A binder at this site has to cover small nonpolar patches on helices and a neighbouring loop, while accommodating the charged side chains, mostly acidic, that lie among them. The target is the protein with UniProt accession P56860, and the binder is an antibody Fv with chains VH and VL.

Target sequence: MMTAEVRTPEQGGGPLTTEPRAPRSAPGHADASAPAFGPETDPRDIIRWALAAHPDLLMPSAFNLNGVVLLDLAAQAGYRGEVVFVDTGYHFPETLATRDRLESRYPELTFVTLNAGASPDDGQTPPDLYASDPDACCAARKVDPLQRYLKEQGPSALLNARSRDQASTRADIPFVEEGGARRRVNPLAHWTREQLEAYAAEHDLPVNPLYFDGFLSIGCWPCTRAVKPGEDARAGRWAGKGKTECGLWQGENKL

Starting design: VH: QVQLVQSGAEVKKPGASVKLSCKASGYTFTTYHINWVRQAPGKGLEWIAWINPWGGQTYYNEKFKGRATLTADKSTSTAYMQLSSLRSEDTAVYFCARDYWFYGMDVWGQGTTVTVSS VL: DIVMTQSPSSLSASVGDRVTITCKASQDIRNYVAWYQQKPGKAPKALIYAASSLQSGVPDRFTGSGSGTDFTLTISSLQPEDFADYFCQQYNSEPYTFGGGTKVEIK

Computed backbone of the complex, before any changes:
Amino acid sequence: MMTAEVRTPEQGGGPLTTEPRAPRSAPGHADASAPAFGPETDPRDIIRWALAAHPDLLMPSAFNLNGVVLLDLAAQAGYRGEVVFVDTGYHFPETLATRDRLESRYPELTFVTLNAGASPDDGQTPPDLYASDPDACCAARKVDPLQRYLKEQGPSALLNARSRDQASTRADIPFVEEGGARRRVNPLAHWTREQLEAYAAEHDLPVNPLYFDGFLSIGCWPCTRAVKPGEDARAGRWAGKGKTECGLWQGENKL
Amino acid sequence: QVQLVQSGAEVKKPGASVKLSCKASGYTFTTYHINWVRQAPGKGLEWIAWINPWGGQTYYNEKFKGRATLTADKSTSTAYMQLSSLRSEDTAVYFCARDYWFYGMDVWGQGTTVTVSS
Amino acid sequence: DIVMTQSPSSLSASVGDRVTITCKASQDIRNYVAWYQQKPGKAPKALIYAASSLQSGVPDRFTGSGSGTDFTLTISSLQPEDFADYFCQQYNSEPYTFGGGTKVEIK
């Protein structure tokens, strides 16, 4: 059984629970058309629209540069929902520290940690699966826990930090993606790395320290290296494995 | 080589102000906070404040708020601390130290001795 | 303010001894503890960050451990250059606070 670690601003350090949360308000405007957003649209306006259309909006985050910037913009735009993080058991200590700093900075948000790494050993997931079968490892430790949580919570939309500048595989990301189990909103779709870096510096955001050591796309430590000058930002992900995306954004697993 | 080089010793009378400097080299000055920490003779370490040199954001220990003022000059990679309304209890060695929060204060300056006496 | 209670305040030891210094936080600070060494007239030198991670260039005879409120610095085989003062420090939240220090003296 997967357990989730939940820290809420008003209930303090109460026991963590796997109990379902109270149902969110029904989607108020699930069929509402998105406005015509463009490259100069303030991401906070996109987030405000998403909140009005989807009161049950959830925000998955791996707390990379994009995710940290989105979290701050969302808080400013009035987001008060959940920030959902999957602890695969393989995150860098720097990533976990980034989460901890963000929890302290945004007491108005509910940080939910899904503990895939703490999941019971079912005897079917080999200890070194990340080396032999990274797709199966990613499915077991990241995709499946998040999908189960989203099925239980049933949000009508997700707030995602993806941008077109992150990698060639993301070059076509729209502001709002239809289809699949839920709508996906990408307020940062047209922001550049330079805009993200400038925003984070201007607001003294806790950016994962590895980012400044050349780790431009940070995932689990077995599958992440620093990128070389001139490489695609995600070239350090699954280097030598032939994988460029985790299953969260591909095929029938698409969030 | 990463270094923080601090200004020289100061002797002051009670009620005066002092402005200490901390010049950074060997790294990108604006990516690390600069902390100020003091140590009175025979005593432990006391944290005063930090500054983010990028945008000038600061956080002060309440004990020093209103007396300590941190600034940074990006063009010279130099952080400054001004401490006003000096008292004999302010006699200490004052250190600057850089940090990138998760890694703690990994590099320290050599310290500046401030003596406050009548 | 988070109080860091460090013990002992001093100890005497011989070269080759195993030395243990403890630090107790007044509240949960996760693993955001650093350890510093300070020799007379010198600036502190960073030894450990995040409770157990070794700073660059620090010998592996230094070991940090603990989480939550209770933290330990261990020197597995004391060397002549290790006779110094040692401080713990929390950086979980501002204001950052230091332990009272431990003087490690030659027996």
């Amino acid at each position: 059984m997967m357990t989730a670690e939940v820290r809420t601003p008003e209930q303090g350090g109460g026991p963590l629970t796997t109990e379902p949360r109270a149902p969110r308000s029904a989607p108020g405007h699930a069929d509402a058309s998105a406005p015509a957003f463009g490259p100069e649209t303030d991401p906070r306006d996109i987030i405000r629209w998403a909140l009005a259309a989807h009161p049950d909006l959830l925000m998955p985050s791996a707390f990379n540069l994009n995710g940290v910037v989105l979290l701050d913009l969302a808080a400013q735009a009035g987001y008060r929902g959940e920030v959902v993080f999957v602890d695969t058991g393989y995150h860098f200590p720097e990533t976990l520290a980034t989460r901890d700093r963000l929890e302290s900075r945004y007491p108005e948000l509910t940080f939910v940690t899904l503990n895939a790494g703490a999941s019971p050993d079912d005897g079917q997931t080999p200890p070194d699966l990340y080396a032999s079968d990274p797709d199966a490892c990613c499915a077991a430790r990241k995709v499946d826990p998040l999908q189960r949580y989203l099925k239980e919570q049933g949000p009508s939309a997700l707030l995602n930090a993806r941008s077109r500048d992150q990698a060639s595989t993301r070059a076509d990301i729209p502001f709002v993606e239809e289809g699949g189990a839920r709508r996906r909103v990408n307020p940062l779709a047209h922001w550049t790395r330079e805009q993200l870096e400038a925003y984070a510096a201007e607001h003294d955001l806790p950016v994962n320290p590895l980012y400044f050591d050349g780790f431009l796309s940070i995932g689990c430590w077995p599958c992440t290296r620093a990128v070389k000058p001139g490489e695609d930002a995600r070239a350090g992900r699954w280097a030598g494995k032939g994988k460029t995306e985790c299953g969260l954004w591909q095929g029938e697993n698409k969030l | 080589q990463v270094q923080l080089v601090q200004s020289g010793a100061e002797v002051k009378k009670p009620g005066a102000s002092v402005k200490l400097s901390c010049k950074a080299s060997g790294y990108t000055f604006t990516t690390y906070h600069i902390n100020w920490v003091r140590q009175a003779p025979g005593k432990g370490l006391e944290w005063i404040a930090w500054i983010n040199p990028w945008g000038g954001q600061t956080y002060y220990n309440e004990k020093f708020k209103g007396r300590a003022t941190l600034t940074a000059d990006k063009s010279t990679s130099t952080a400054y601390m001004q401490l006003s309304s000096l008292r004999s209890e302010d006699t200490a060695v004052y250190f600057c130290a850089r940090d990138y929060w998760f890694y703690g204060m990994d590099v320290w300056g050599q310290g500046t001795t401030v003596t406050v006496s009548s | 303010d988070i109080v860091m209670t460090q013990s002992p305040s001093s100890l005497s030891a011989s070269v080759g001894d195993r030395v243990t210094i403890t630090c107790k936080a007044s509240q949960d600070i996760r693993n955001y503890v650093a350890w510093y060494q300070q020799k007379p007239g010198k600036a502190p030198k960073a030894l450990i960050y995040a409770a157990s991670s070794l700073q660059s260039g620090v010998p592996d005879r230094f070991t940090g451990s603990g989480s939550g409120t209770d933290f330990t610095l261990t020197i597995s085989s004391l060397q002549p250059e290790d006779f110094a003062d040692y401080f713990c420090q929390q950086y979980n939240s501002e204001p950052y606070t230091f332990g009272g220090g431990t003087k490690v003296e030659i027996k």

Residues are numbered sequentially along each chain, not by an antibody scheme. Nothing here comes from an assay: all structures and effects on binding are computed. Each design is made from, and compared with, the best one so far, called the reference.

## Design 1: VH F102Q

VH F102, in CDR-H3, rests against target P93, E94 and A97. Does binding survive F102Q intact?

No, it is predicted to weaken sharply, and no reliable bound structure emerges. A flexible, polar glutamine is probably a poor replacement for a flat ring lying over proline and alanine. The starting design remains the reference.

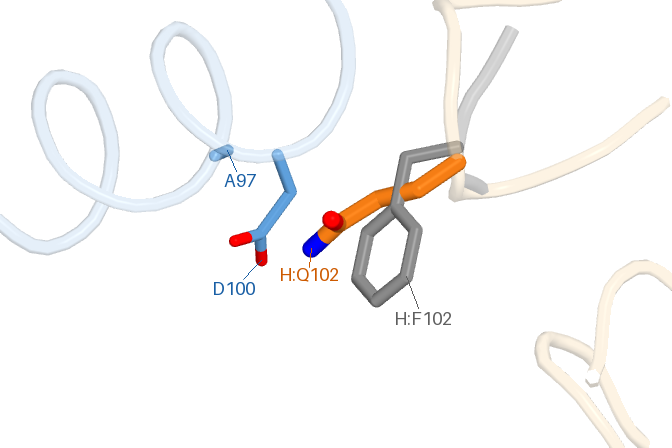
VH F102Q near target A97 and D100, with the old binder laid onto the new pose; the old side chain is gray, the new one orange and target residues blue. Throughout, dashed lines are the polar contacts of just the one model drawn; only those that persist from model to model count as bonds in the text.

## Design 2: VH F102E

Glutamate now replaces the same ring over target P93, E94 and A97. Does this design bind better or worse than the reference?

Far worse; predicted binding drops, and the binder's placement is uncertain. Losing the ring and bringing a negative charge toward target E94 may both contribute. VH F102 stays.

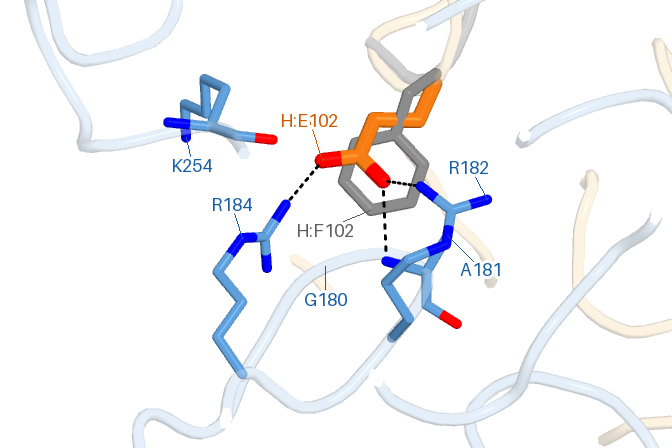
VH F102E with target G180, A181, R182, R184 and K254, the old binder overlaid on the new pose.

## Design 3: VH W54K

VH W54, in CDR-H2, lies against target A201. How does the W54K design bind compared with the reference?

It is predicted to bind more weakly. Lysine still reaches target A201, but packing is lost between VH N52 and target D204, and between VH W101 and target T98. The broad indole may help seat the neighbouring loops, and it is kept.

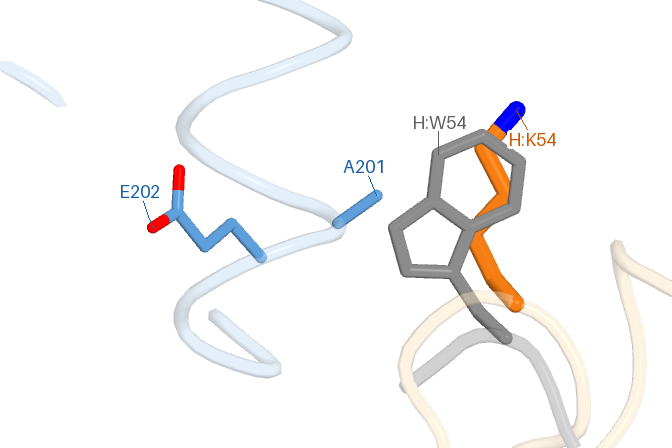
VH W54K beside target A201 and E202.

## Design 4: VH F102Y

This substitution adds a hydroxyl to the ring that covers target P93, E94 and A97. Does the design retain less affinity than the reference?

No, it is predicted to hold more, and it becomes the reference. Tyrosine touches the same residues, so the contacts do not explain the gain. Its hydroxyl may suit the polar surroundings while the ring preserves the fit.

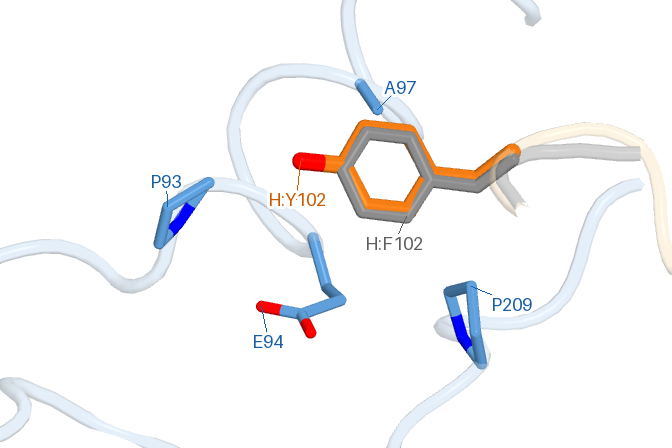
VH F102Y with target P93, E94, A97 and P209.

## Design 5: VH H33F

VH H33, in CDR-H1, forms a hydrogen bond with target D204. What does H33F do to affinity?

It greatly reduces predicted affinity, leaving no dependable picture of the complex. Phenylalanine cannot donate a hydrogen bond, so it probably deprives the target carboxylate of a partner. The reference is unchanged.

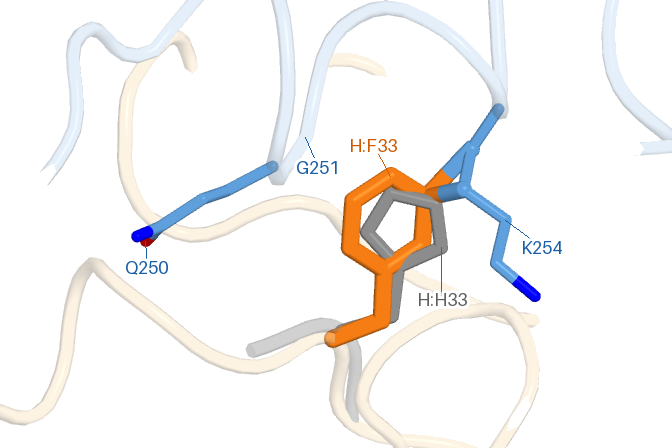
VH H33F with target Q250, G251 and K254, the old binder superimposed on the new pose.

## Design 6: VL Y32L

VL Y32, in CDR-L1, sits against target A97 and D100 and hydrogen-bonds to the latter. Does the Y32L design bind more tightly or more loosely?

Much more loosely, according to the prediction, and its bound arrangement is unresolved. Leucine lacks both the ring and the hydroxyl, and either loss could matter. Tyrosine stays.

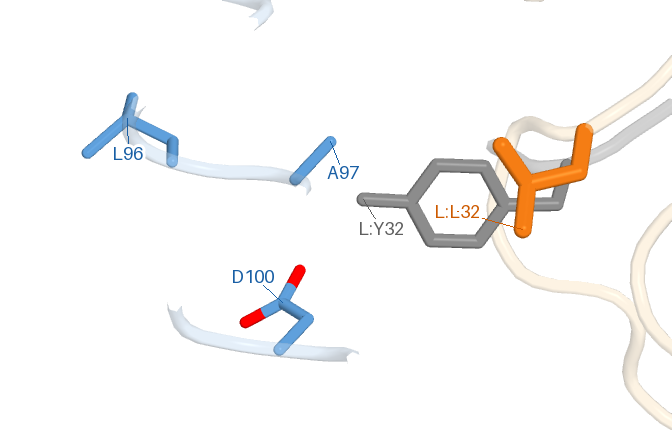
VL Y32L beside target L96, A97 and D100.

## Design 7: VH Y102W

VH Y102 covers target P93, E94 and A97. Does binding survive Y102W intact?

No, modelled binding weakens severely, and the binder cannot be placed with confidence. Taken with the other substitutions here, this suggests a space that suits a six-membered ring but not the larger indole. VH Y102 is retained.

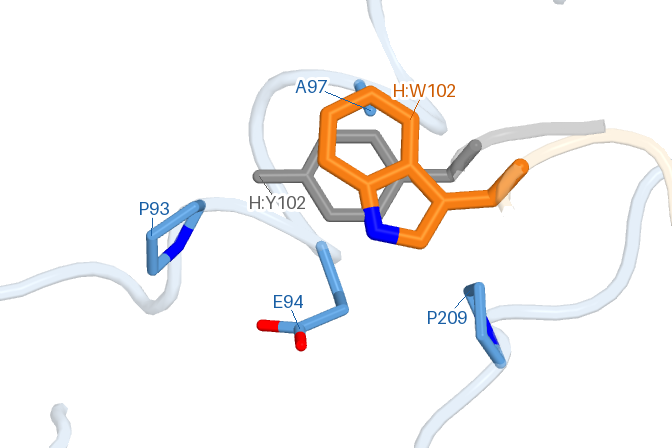
VH Y102W with target P93, E94, A97 and P209.

## Design 8: VH H33E

Glutamate replaces the histidine that hydrogen-bonds to target D204. Is binding better or worse?

Far worse; computed binding drops, with no trustworthy structure to inspect. The likely cause is that a hydrogen bond gives way to repulsion between carboxylates. The substitution is set aside.

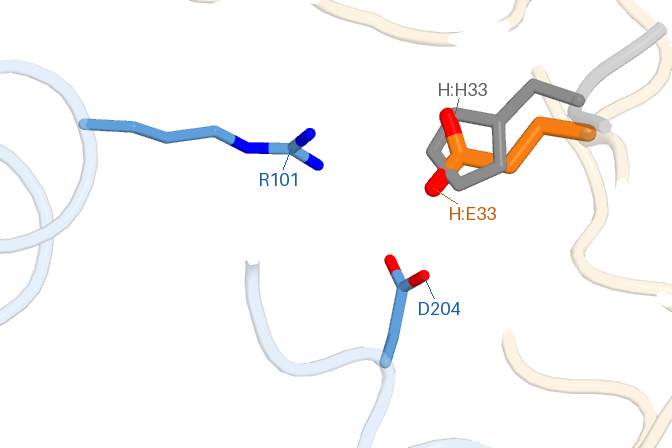
VH H33E near target R101 and D204.

## Design 9: VH H33Y

Tyrosine takes the place of the same histidine, the partner of target D204. How does this design compare with the reference?

It is predicted to bind more tightly and becomes the reference. VH Y33 lies against target D204 and hydrogen-bonds to both target D204 and R101. A hydroxyl can donate to the acid and accept from the arginine, which plausibly explains why tyrosine fares so differently from phenylalanine.

Elsewhere, VH W54 gains contact with target E197, A200 and V207. VH N52 loses its packing against target D204, and VL R30 loses its salt bridges to target D100 and E103.

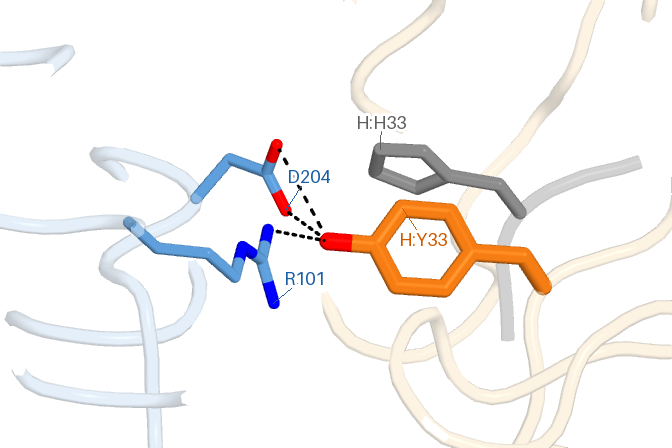
VH H33Y near target R101 and D204.

## Design 10: VH G55S

VH G55, in CDR-H2, only grazes target A201. Does the G55S design retain less affinity?

Yes, it is predicted to retain far less, and no convincing complex is found. So slight a contact does not explain the loss. Glycine may permit a backbone turn or a close approach that serine hinders, and it stays.

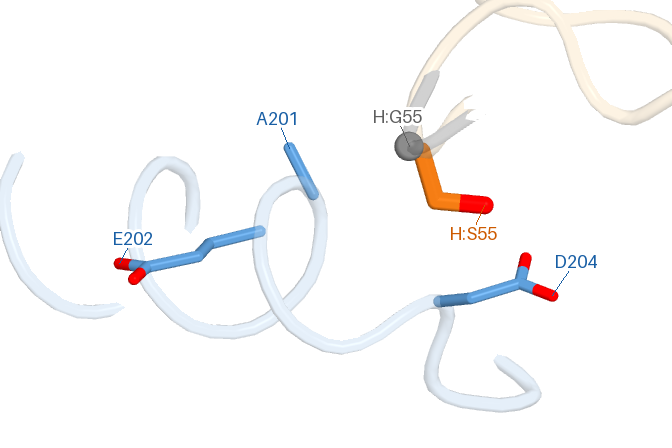
VH G55S with target A201, E202 and D204, the old binder laid over the new pose.

## Design 11: VH Y100R

VH Y100, in CDR-H3, contacts target V207, P209 and F212 and hydrogen-bonds to the backbone of V207. What does Y100R do to affinity?

It raises predicted affinity and is carried forward. Arginine still lies along target P209 and F212 and adds a salt bridge to target D213. VL R30 also trades a backbone hydrogen bond with target D100 for a salt bridge. A nonaromatic chain may fit VH position 100 better, although how much the charge adds is unclear.

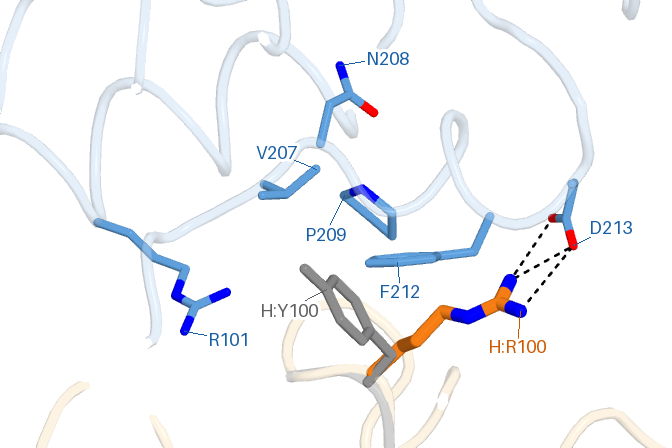
VH Y100R among target R101, V207, N208, P209, F212 and D213.

## Design 12: VH R100I + VL R30K

VH R100 touches target P209 and F212 and pairs with target D213. VL R30, in CDR-L1, forms salt bridges with target D100 and E103, hydrogen-bonds to target S104 and sits near the like charge of target R7. With both replaced, is binding tighter or looser?

Neither; the design is expected to bind about as well, and the reference stands. Isoleucine keeps the packing against target P209 and F212, and lysine that against target D100, but the salt bridges and hydrogen bond disappear. Those bonds may add little net benefit, though the two substitutions could also offset each other.

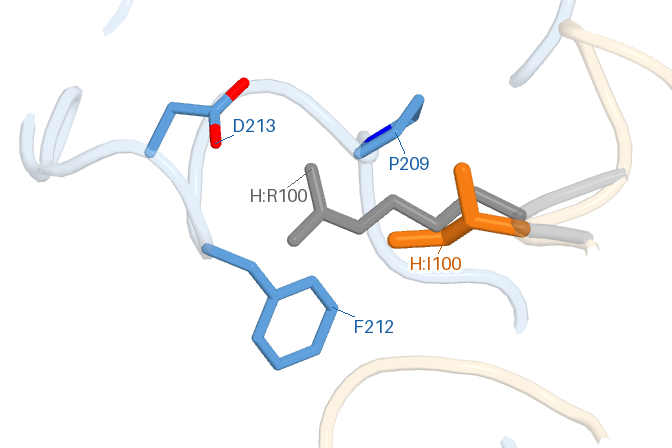
VH R100I with target P209, F212 and D213.

## Design 13: VH T31F + VH W50R

VH T31, in CDR-H1, contacts target F212, while VH W50, in CDR-H2, just brushes target D204. Does binding survive this pair intact?

Yes, and it is predicted to improve, so both substitutions enter the reference. VH F31 rests against target F212, perhaps offering more nonpolar surface than threonine. VH R50 forms a salt bridge with target D204, although it also approaches the positive target R101. This design alone cannot assign the gain to either substitution.

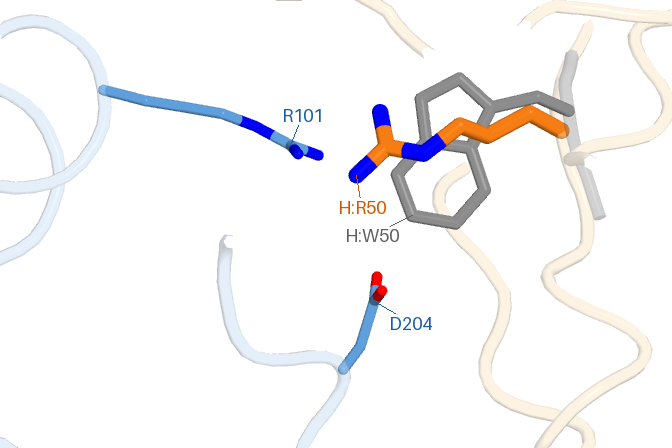
VH W50R beside target R101 and D204.

## Design 14: VL R30T

VL R30 lies against target D100, forms salt bridges with target D100 and E103, and hydrogen-bonds to target S104 and the D100 backbone. Does the R30T design retain less affinity?

No, predicted affinity is about the same, and the reference is kept. Threonine scarcely reaches target D100, while a salt bridge appears between VL E94 and target R101. That bridge may compensate, or the arginine's bonds may be worth little in competition with water.

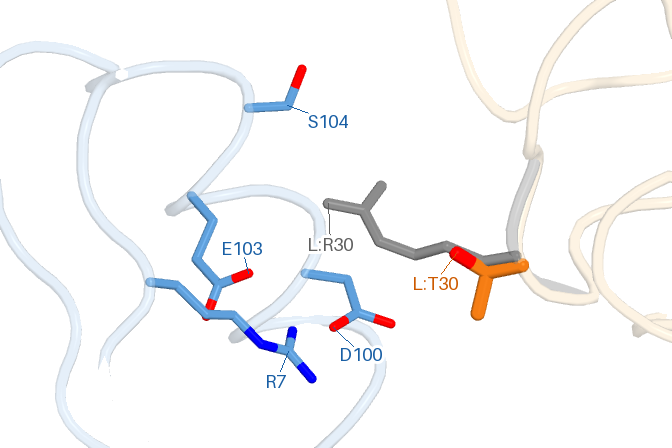
VL R30T with target R7, D100, E103 and S104.

## Design 15: VH R50Y

VH R50 pairs with target D204 while lying close to target R101. What does R50Y do to affinity?

It leaves computed affinity about where it is, so arginine stays. Tyrosine makes only marginal contact with target D204. Attraction and repulsion vanish together and may roughly cancel. This hints that VH F31 matters in design 13, but that substitution is not tested alone.

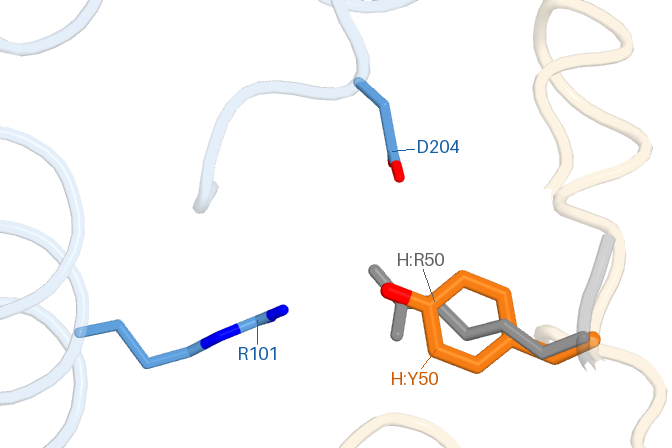
VH R50Y beside target R101 and D204.

## Design 16: VH Q57Y + VH R100F

VH Q57, in CDR-H2, touches target E202 and D204 and hydrogen-bonds to the E202 backbone. VH R100 lies along target P209 and F212, bonding to the P209 backbone and to target D213. Does this design bind more tightly or more loosely?

More loosely, the prediction says, and neither substitution is kept. VH Y57 contacts target H203 and D204, and VH F100 contacts target P209 and F212, but the polar bonds at both positions are gone. VH W101 gains contact with target T98 and P209 and a hydrogen bond to the target V207 backbone, while VH Y102 loses target P93. The losses apparently outweigh the gains, and either substitution could be responsible.

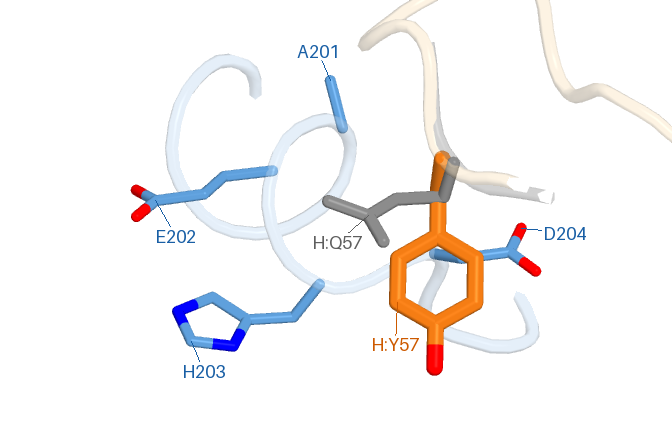
VH Q57Y with target A201, E202, H203 and D204.

## What the predictions favor

Design 13 is the best overall and is predicted to bind far better than the start. It carries T31F + H33Y + W50R + Y100R + F102Y in VH, with VL unchanged.

Final sequence: VH: QVQLVQSGAEVKKPGASVKLSCKASGYTFTFYYINWVRQAPGKGLEWIARINPWGGQTYYNEKFKGRATLTADKSTSTAYMQLSSLRSEDTAVYFCARDRWYYGMDVWGQGTTVTVSS VL: DIVMTQSPSSLSASVGDRVTITCKASQDIRNYVAWYQQKPGKAPKALIYAASSLQSGVPDRFTGSGSGTDFTLTISSLQPEDFADYFCQQYNSEPYTFGGGTKVEIK

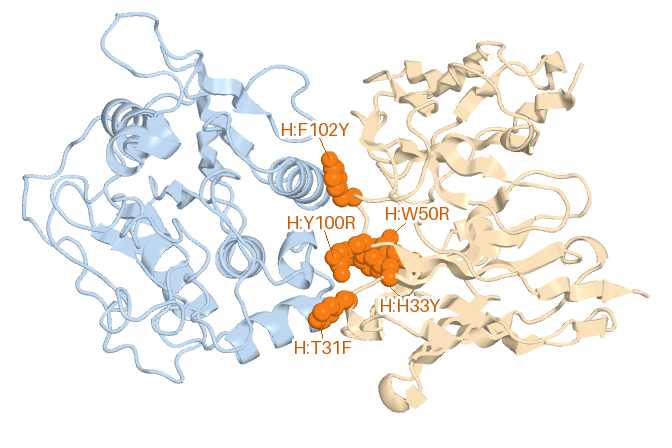
The whole final complex, with the target pale blue, the binder pale orange and side chains that differ from the start as orange spheres.

The predictions favor tyrosine at three sensitive positions: VH 102 over target P93, E94 and A97; VH 33 between target R101 and D204; and VL 32 against target A97 and D100. They also favor a broad tryptophan at VH 54 around target A201, with glycine beside it at VH 55.

Around target P209 and F212, the best design uses phenylalanine at VH 31 and arginine at VH 100, where isoleucine may also serve. Despite the acidic surface, individual salt bridges seem dispensable: VH 50 tolerates tyrosine and VL 30 tolerates threonine.

The predictions argue against glutamate at VH 33 or 102, phenylalanine at VH 33, glutamine or tryptophan at VH 102, lysine at VH 54, serine at VH 55, leucine at VL 32, and the pair VH Q57Y + VH R100F. They favor fitting ring size and placing hydrogen-bonding groups before adding charge.